The binder covers a largely helical, hydrophobic surface on the GST C-terminal domain of glutathione S-transferase sirG from Leptosphaeria maculans, with charged residues around its edges.

Target: DLWERTQVNNWLTLHTAALGATGKYWLYFSAIHPEKIPAVIEKLANNIKVQYDILERRLSEKGQKYIALPDRPTIADVANLPFVTEELALKAGLRLGDWPNLQAWSEKMLARPSVQKALSQKFRPS

Starting design, a 74-residue minibinder: MSPVEEAKELFEEFNKMDLKKKIEFVKELLTGGPSSTIEALAEAALEGDDEAMDLYLEFNFFFNRFLLELIDNN

The predicted pose of the binder on its target:
């Protein structure tokens, strides 16, 4: 479906330029950069908050159960999911409960068998 | 070699690295040397390859969780 393909491409592209980019830089400056720069880390955390606001608004639209398409997940959902977990949010100073539709979406996505299977893979550092 | 096969080899190689090498690998991934394998997985997933979608998810979750653990340990 051309309309569906366009929606998926649009939301995936938005992720790449928005939450994906901000989330990666937040992780870099929080975990890897040799100097802790509180102002930069705080700014990036605030940018994550802005992206959570955008996703919450999208998921609050009538019948919008997933990010790109109303009734099924796509690569757009999968791309966003790792940046919308309770663990990451808490470390960034955020609580997913402040975004109830986003929190429900994250919980629903994490409960999917395919996601649980992916999370059970043995790619952990020893 | 397919993007799925490349991704599996990359995961195996990463798991064999010591901590210093793992940190350098993820640093390269974040700062400008992304694996073309990850981009190819996203493209294959967009075209309907379910295994590519699963591995794309595994890549992103694994690296994010690895980095979150580094925050806790420092």
């Amino acid at each position: 479906d051309l309309w569906e393909r366009t929606q998926v491409n649009n939301w995936l592209t938005l992720h790449t330029a928005a939450l994906g980019a901000t989330g990666k830089y937040w992780l870099y400056f929080s975990a890897i950069h040799p100097e802790k720069i509180p102002a930069v880390i705080e700014k990036l955390a605030n940018n994550i908050k802005v992206q959570y606001d955008i996703l919450e608004r999208r998921l609050s639209e009538k019948g919008q159960k997933y990010i790109a398409l109303p009734d099924r997940p796509t690569i757009a959902d999968v791309a966003n999911l790792p940046f919308v977990t309770e663990e990451l949010a808490l470390k960034a100073g955020l609580r997913l409960g402040d975004w109830p539709n986003l929190q429900a979406w994250s919980e629903k996505m994490l409960a999917r068998p395919s996601v649980q299977k992916a999370l059970s893979q043995k790619f952990r550092p020893s | 070699m397919s993007p799925v096969e490349e991704a599996k080899e990359l995961f195996e190689e990463f798991n064999k690295m010591d901590l210093k090498k793992k940190i350098e690998f993820v640093k390269e991934l974040l700062t400008g040397g992304p694996s073309s394998t990850i981009e190819a997985l996203a493209e294959a997933a967009l075209e309907g390859d379910d295994e590519a979608m699963d591995l794309y998810l595994e890549f992103n979750f694994f690296f994010n969780r690895f980095l979150l653990e580094l925050i806790d340990n420092n």

All structures and effects described here come from computation, not from experiment. Each step makes substitutions in the binder and compares the result with the reference, the best design up to that point.

## Step 1: L67V

Is the L67V variant predicted to bind less well than the starting design? No, it binds better in the model. On binder helix 4, leucine touches target L27, A31 and I32, whereas valine reaches only L27. Binder helix 2 gains contacts, however: K27 meets target Y28, L30 meets target L27, and T31 forms a backbone hydrogen bond with target Y25. The smaller side chain may let that helix settle closer. This variant becomes the reference.

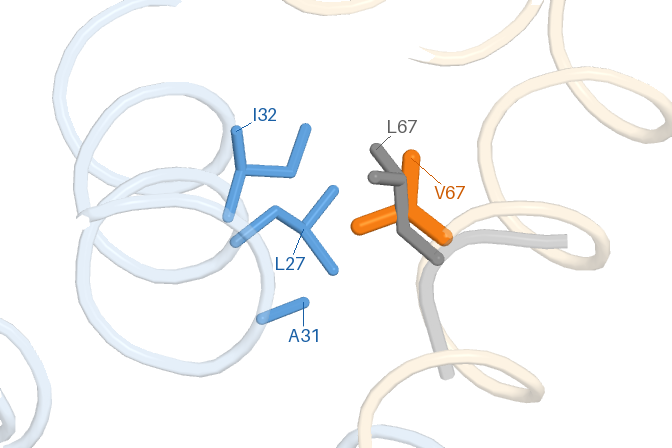
L67V beside target L27, A31 and I32, with the old side chain gray, the new one orange and target residues blue. The close-ups each come from a single predicted structure, whose polar contacts are dashed; the discussion ignores those that don't recur across predictions.

## Step 2: F11L and F61I

Do F11L and F61I together compromise predicted binding? No, the variant roughly matches the reference. Position 11, on helix 1, loses target F123. On helix 4, isoleucine 61 keeps target P82 and L119 but gives up L81, T85 and L110, while binder L57 loses target A118. The contacts do not explain why this costs so little. Neither substitution is kept.

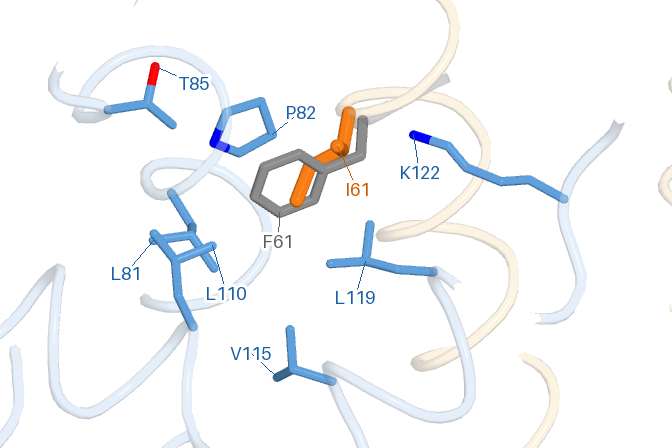
F61I with target L81, P82, T85, L110 and L119.

## Step 3: F62V

Would F62V be expected to bind better or worse than the reference? Neither; about the same. This helix 4 position trades contact with target F123 for contact with Q121, suggesting that the pairing of aromatic rings contributes little. The reference stands.

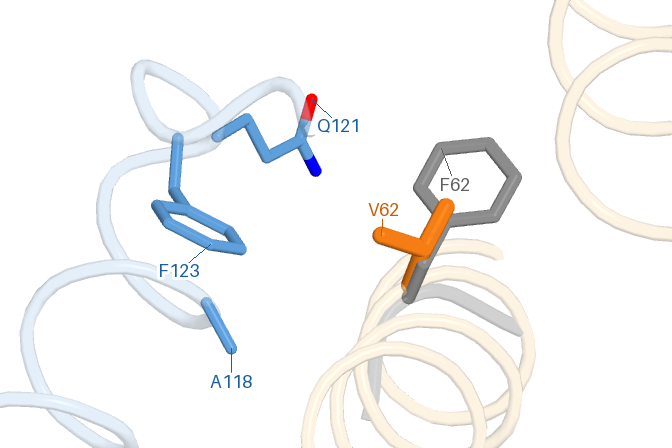
F62V near target A118, Q121 and F123.

## Step 4: L46Q

For predicted binding, is L46Q an upgrade or a downgrade? Neither; it is a sideways move. Glutamine on helix 3 rests against target I75 as leucine does, so the site seems to tolerate a polar tip. Elsewhere, binder F11 loses target F123. Leucine stays.

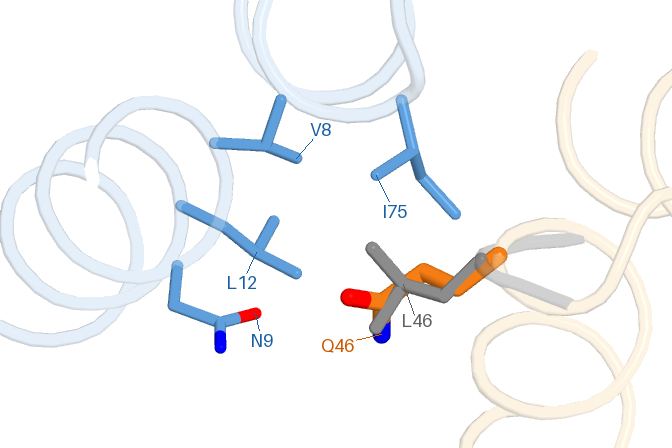
L46Q near target V8, N9, L12 and I75.

## Step 5: L30F and N74F

If L30F and N74F were adopted, would they be worth keeping? No, predicted binding declines. On helix 2, phenylalanine 30 retains target K24 and L27 but loses Y28. At the binder's tail, phenylalanine 74 only grazes target A31 and lacks the amide with which asparagine hydrogen-bonds to that residue's backbone. Binder F61 also loses target T85. Either substitution could be responsible, and both are dropped.

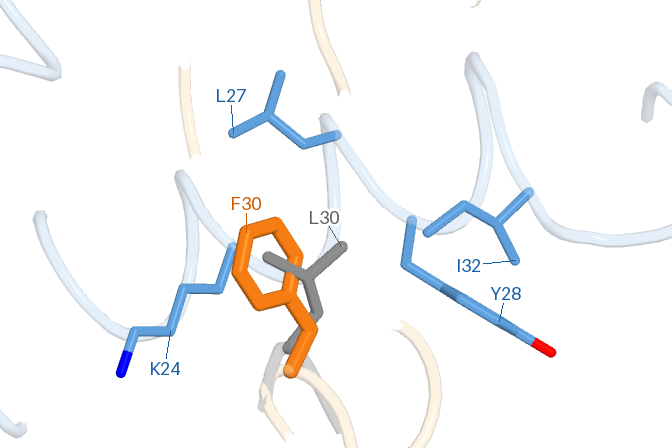
L30F among target K24, L27, Y28 and I32.

## Step 6: L68M and N74Q

Is the variant with L68M and N74Q predicted to bind less well than the reference? No, it is expected to bind better. Methionine 68, on helix 4, gives up target W26 and L27 but stays against E87, L88 and K91. Glutamine 74 keeps the hydrogen bond to the backbone of target A31 and adds one to K36. Its longer reach is a plausible benefit, but the substitutions are not tested separately. Both enter the reference.

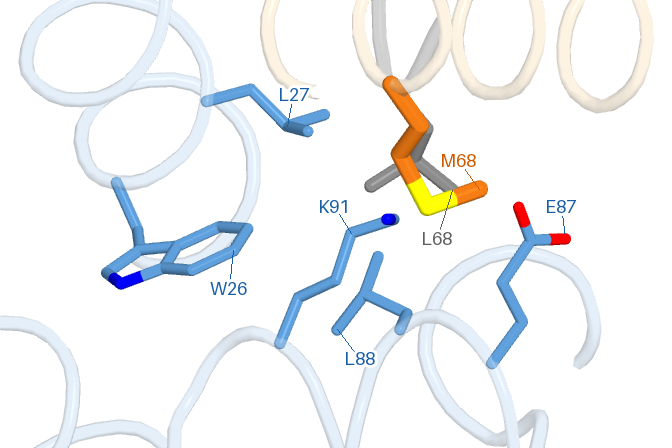
L68M with target W26, L27, E87, L88 and K91.

## Step 7: V67I

Does V67I compromise binding in the model? Yes, it does. Isoleucine touches target L27 just as valine does, but binder N64 loses its own contact with that leucine. As with leucine at 67, the extra carbon may interfere with how neighbors sit. Valine stays.

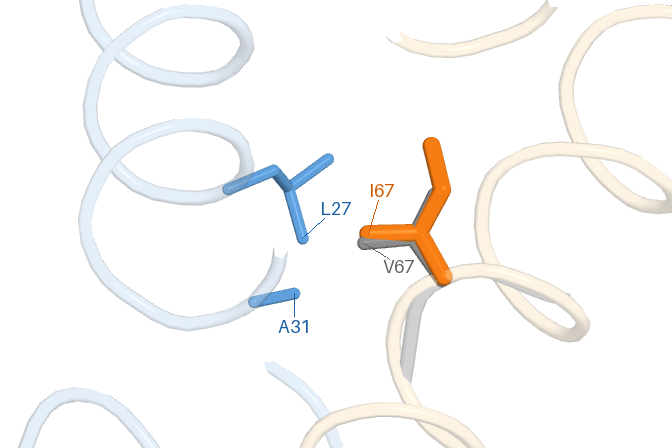
V67I next to target L27 and A31.

## Step 8: N64E

Would N64E be predicted to bind better or worse? Worse than the reference. Asparagine, on helix 4, lies against target L27 and F83 and hydrogen-bonds to the backbone of P82. Glutamate touches P82 and L88 but cannot donate that bond, and it brings a charge into hydrophobic surroundings, both likely costs. Other contacts shift, with binder A45 losing target I75 and binder I71 gaining target K91. Asparagine is retained.

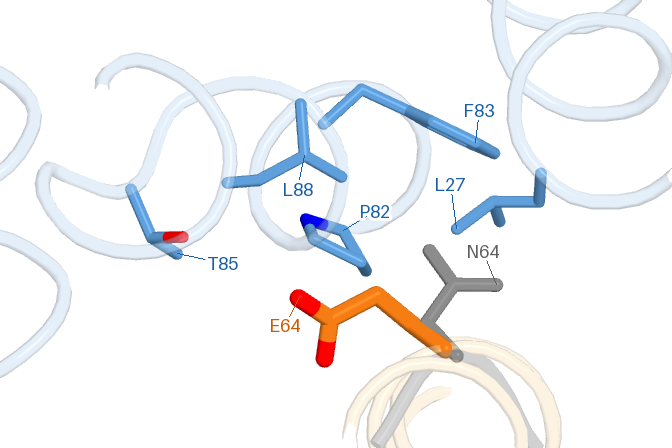
N64E among target L27, P82, F83, T85 and L88.

## Step 9: F62S

Is F62S an upgrade or a downgrade for modelled binding? Neither; it comes out about level. Serine loses target F123 and finds no lasting partner. Together with the valine result, this suggests that position 62 is peripheral. The reference is unchanged.

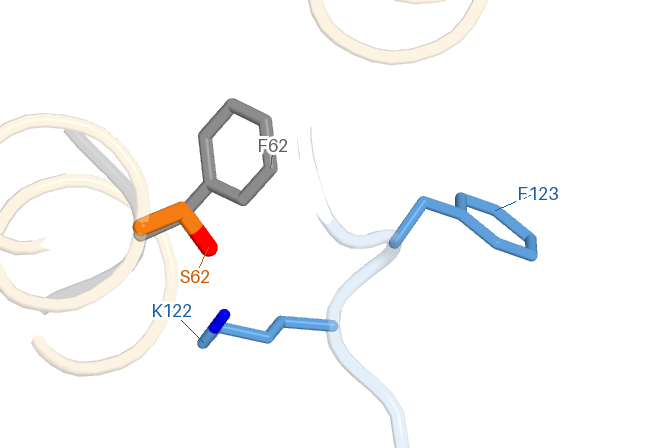
F62S near target K122 and F123.

## Step 10: M68W

Would M68W be worth keeping for binding purposes? No, predicted binding falls sharply. Tryptophan touches target W26, L27 and K91 but leaves E87 and L88. Binder N64 loses its hydrogen bond to target P82, and binder I71 loses target W26. Although binder D72 escapes the like charge of target E87, the rigid rings seem too bulky for a site that accepts leucine or methionine. Methionine stays.

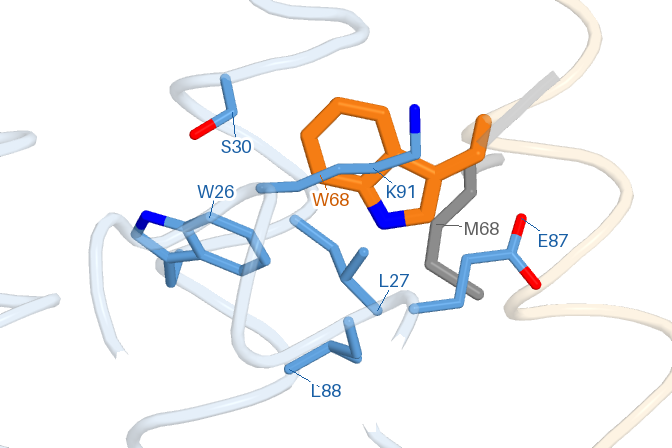
M68W with target W26, L27, E87, L88 and K91.

## Step 11: N15F and N60Y

Is the variant with N15F and N60Y expected to bind less well than the reference? Yes, less well. On helix 1, phenylalanine 15 lies against target F123, R124 and P125, which asparagine only brushes. On helix 4, tyrosine 60 keeps target P82, adds F83 and K24, and hydrogen-bonds to that lysine. These richer contacts do not explain the decline, and neither substitution can be singled out. Both are discarded.

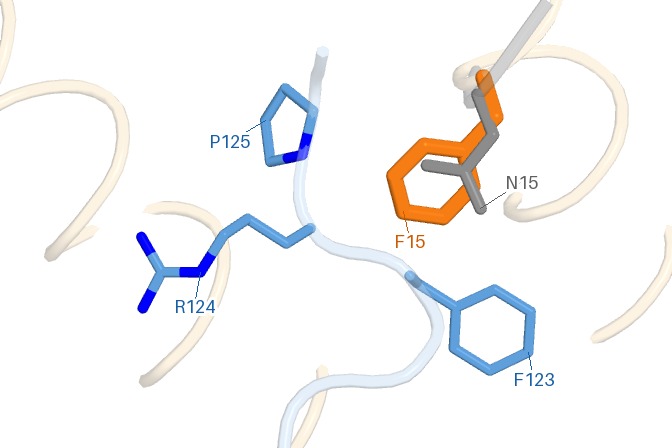
N15F beside target F123, R124 and P125.

## Step 12: M53I

Does M53I compromise predicted binding relative to the reference? Yes, it does. Methionine, on helix 4, rests against target V78, which isoleucine scarcely reaches. The shorter, branched side chain probably fits this hydrophobic patch less closely. Methionine is retained.

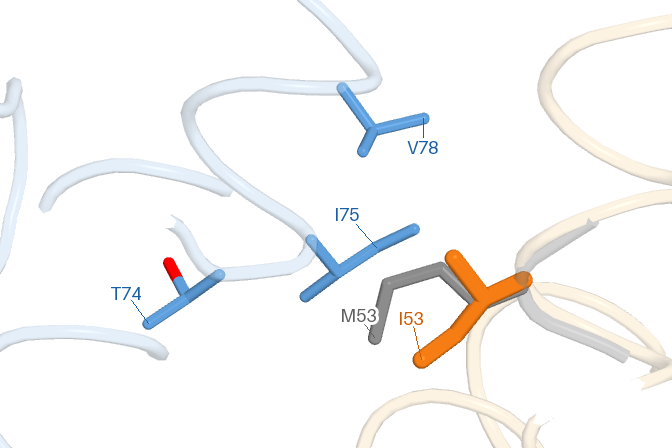
M53I near target T74, I75 and V78.

## Step 13: I71Y

Would I71Y bind better or worse in the model? Worse than the reference. Late in helix 4, tyrosine keeps target S30 and A31 but exchanges W26 for K91. Binder V67 and L70 pick up target I32, apparently too little to offset losing isoleucine's fit against the tryptophan. Isoleucine stays.

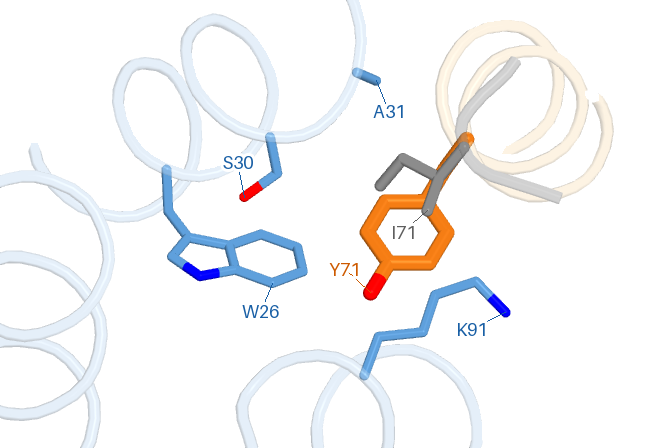
I71Y with target W26, S30, A31 and K91.

## Step 14: K27F

For predicted binding, is K27F an upgrade or a downgrade? A large downgrade. Both side chains extend from helix 2 to target Y28 and I32, so the contacts offer no explanation. Lysine's flexible stem and water-friendly tip may suit this spot better than a rigid ring. The substitution is dropped.

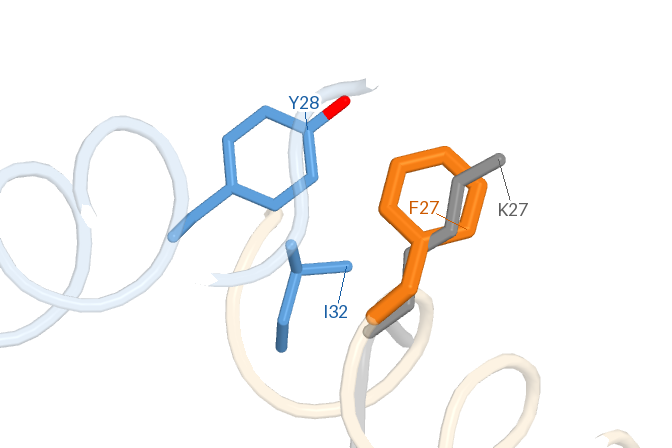
K27F beside target Y28 and I32.

## Step 15: M53F

If M53F were adopted, would it be worth keeping? No, computed binding declines. Phenylalanine adds target T74 and I75 to V78, but the surroundings rearrange. Binder L57, N60 and F61 gain target S114, V78 and V115 respectively, while binder F11, A45 and L57 lose target F123, I75 and A118. Since isoleucine also falls short, the site may prefer a flexible, unbranched chain. Methionine remains.

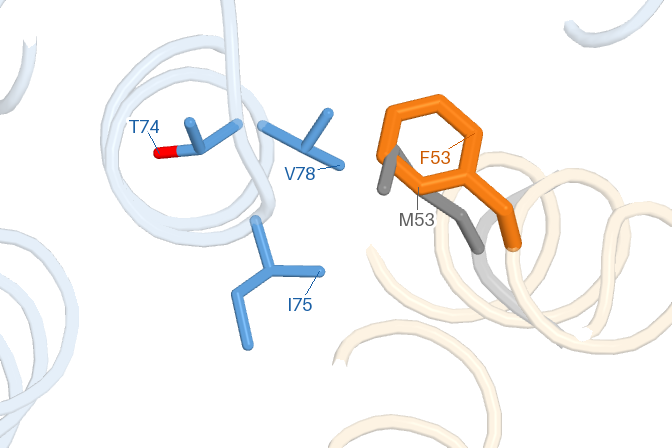
M53F against target T74, I75 and V78.

## Step 16: E69D

Is the E69D variant predicted to bind less well than the reference? No, about as well. Neither side chain at this helix 4 position holds a lasting contact with the target, and the charge is preserved, so little effect is unsurprising. Glutamate stays.

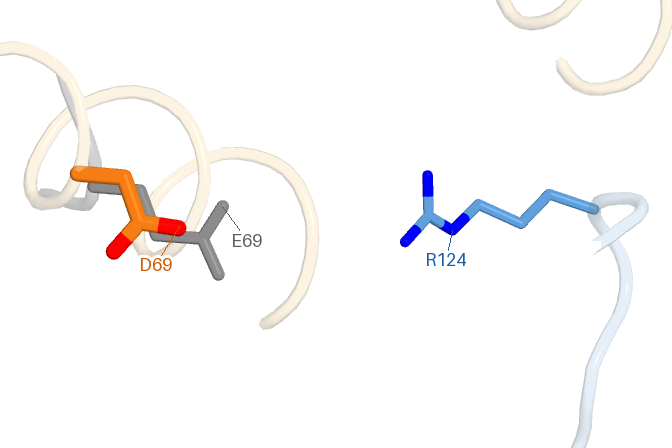
E69D shown with target R124.

## Step 17: V67F

Does V67F compromise modelled binding? Yes, severely. Phenylalanine touches target L27, A31 and I32, as the original leucine does. Meanwhile, binder K27, L30 and T31 lose target Y28, L27 and Y25 respectively, the very pairings gained in step 1. Bulk at 67 appears to hold helix 2 away from the target. Valine is retained.

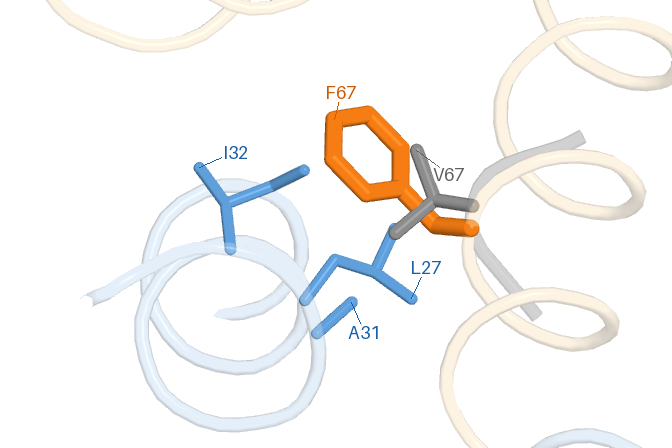
V67F with target L27, A31 and I32.

## Step 18: E58F

Would E58F be expected to bind better or worse? Better than the reference. Glutamate, on helix 4, lies against target A118, while phenylalanine only skims A118, L119, Q121 and F123. Such light contacts do not readily explain the gain, though removing a charge beside a mostly nonpolar patch may help. The substitution is kept.

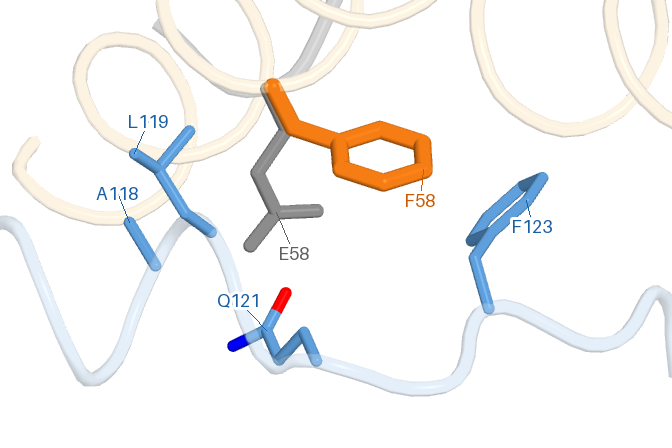
E58F near target A118, L119, Q121 and F123.

## What this target wants

The best design carries E58F, L67V, L68M and N74Q. It is predicted to bind far better than the starting design, and its interface is modelled with confidence.

Final design: MSPVEEAKELFEEFNKMDLKKKIEFVKELLTGGPSSTIEALAEAALEGDDEAMDLYLFFNFFFNRFVMELIDNQ

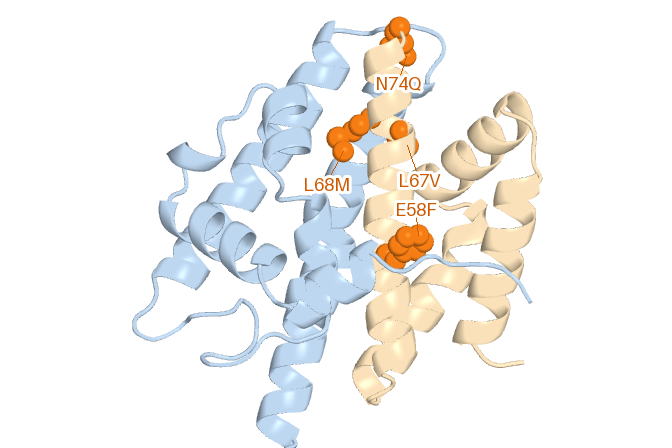
The whole final complex, with the target pale blue, the binder pale orange and side chains that differ from the start as orange spheres.

The predictions favor a largely hydrophobic face on binder helix 4, with side chains matched to the available space. That means flexible methionine at 53 against target V78, small valine at 67 against target L27, methionine at 68 against target L88, and isoleucine at 71 against target W26. Phenylalanine is preferred to glutamate at 58. Binder Y56, L57 and F61 fill out this face, although 61 tolerates isoleucine in the paired substitution.

Polar contacts complete the modelled interface. Binder N64 hydrogen-bonds to the backbone of target P82, and binder Q74 to target A31 and K36. Binder E39, E47 and D72 form salt bridges with target K24, R5 and K91, though their value is untested. On helix 2, binder K27, L30 and T31 cover the surface around target Y28. Positions 46, 62 and 69 tolerate the substitutions tried.

The predictions disfavor glutamate at 64, isoleucine at 53 or 67, and aromatic rings at 53 or 71. The heaviest penalties come from rings at 27, 67 and 68. On this surface, a side chain that leaves its neighbors well seated often fares better than one that touches more of the target.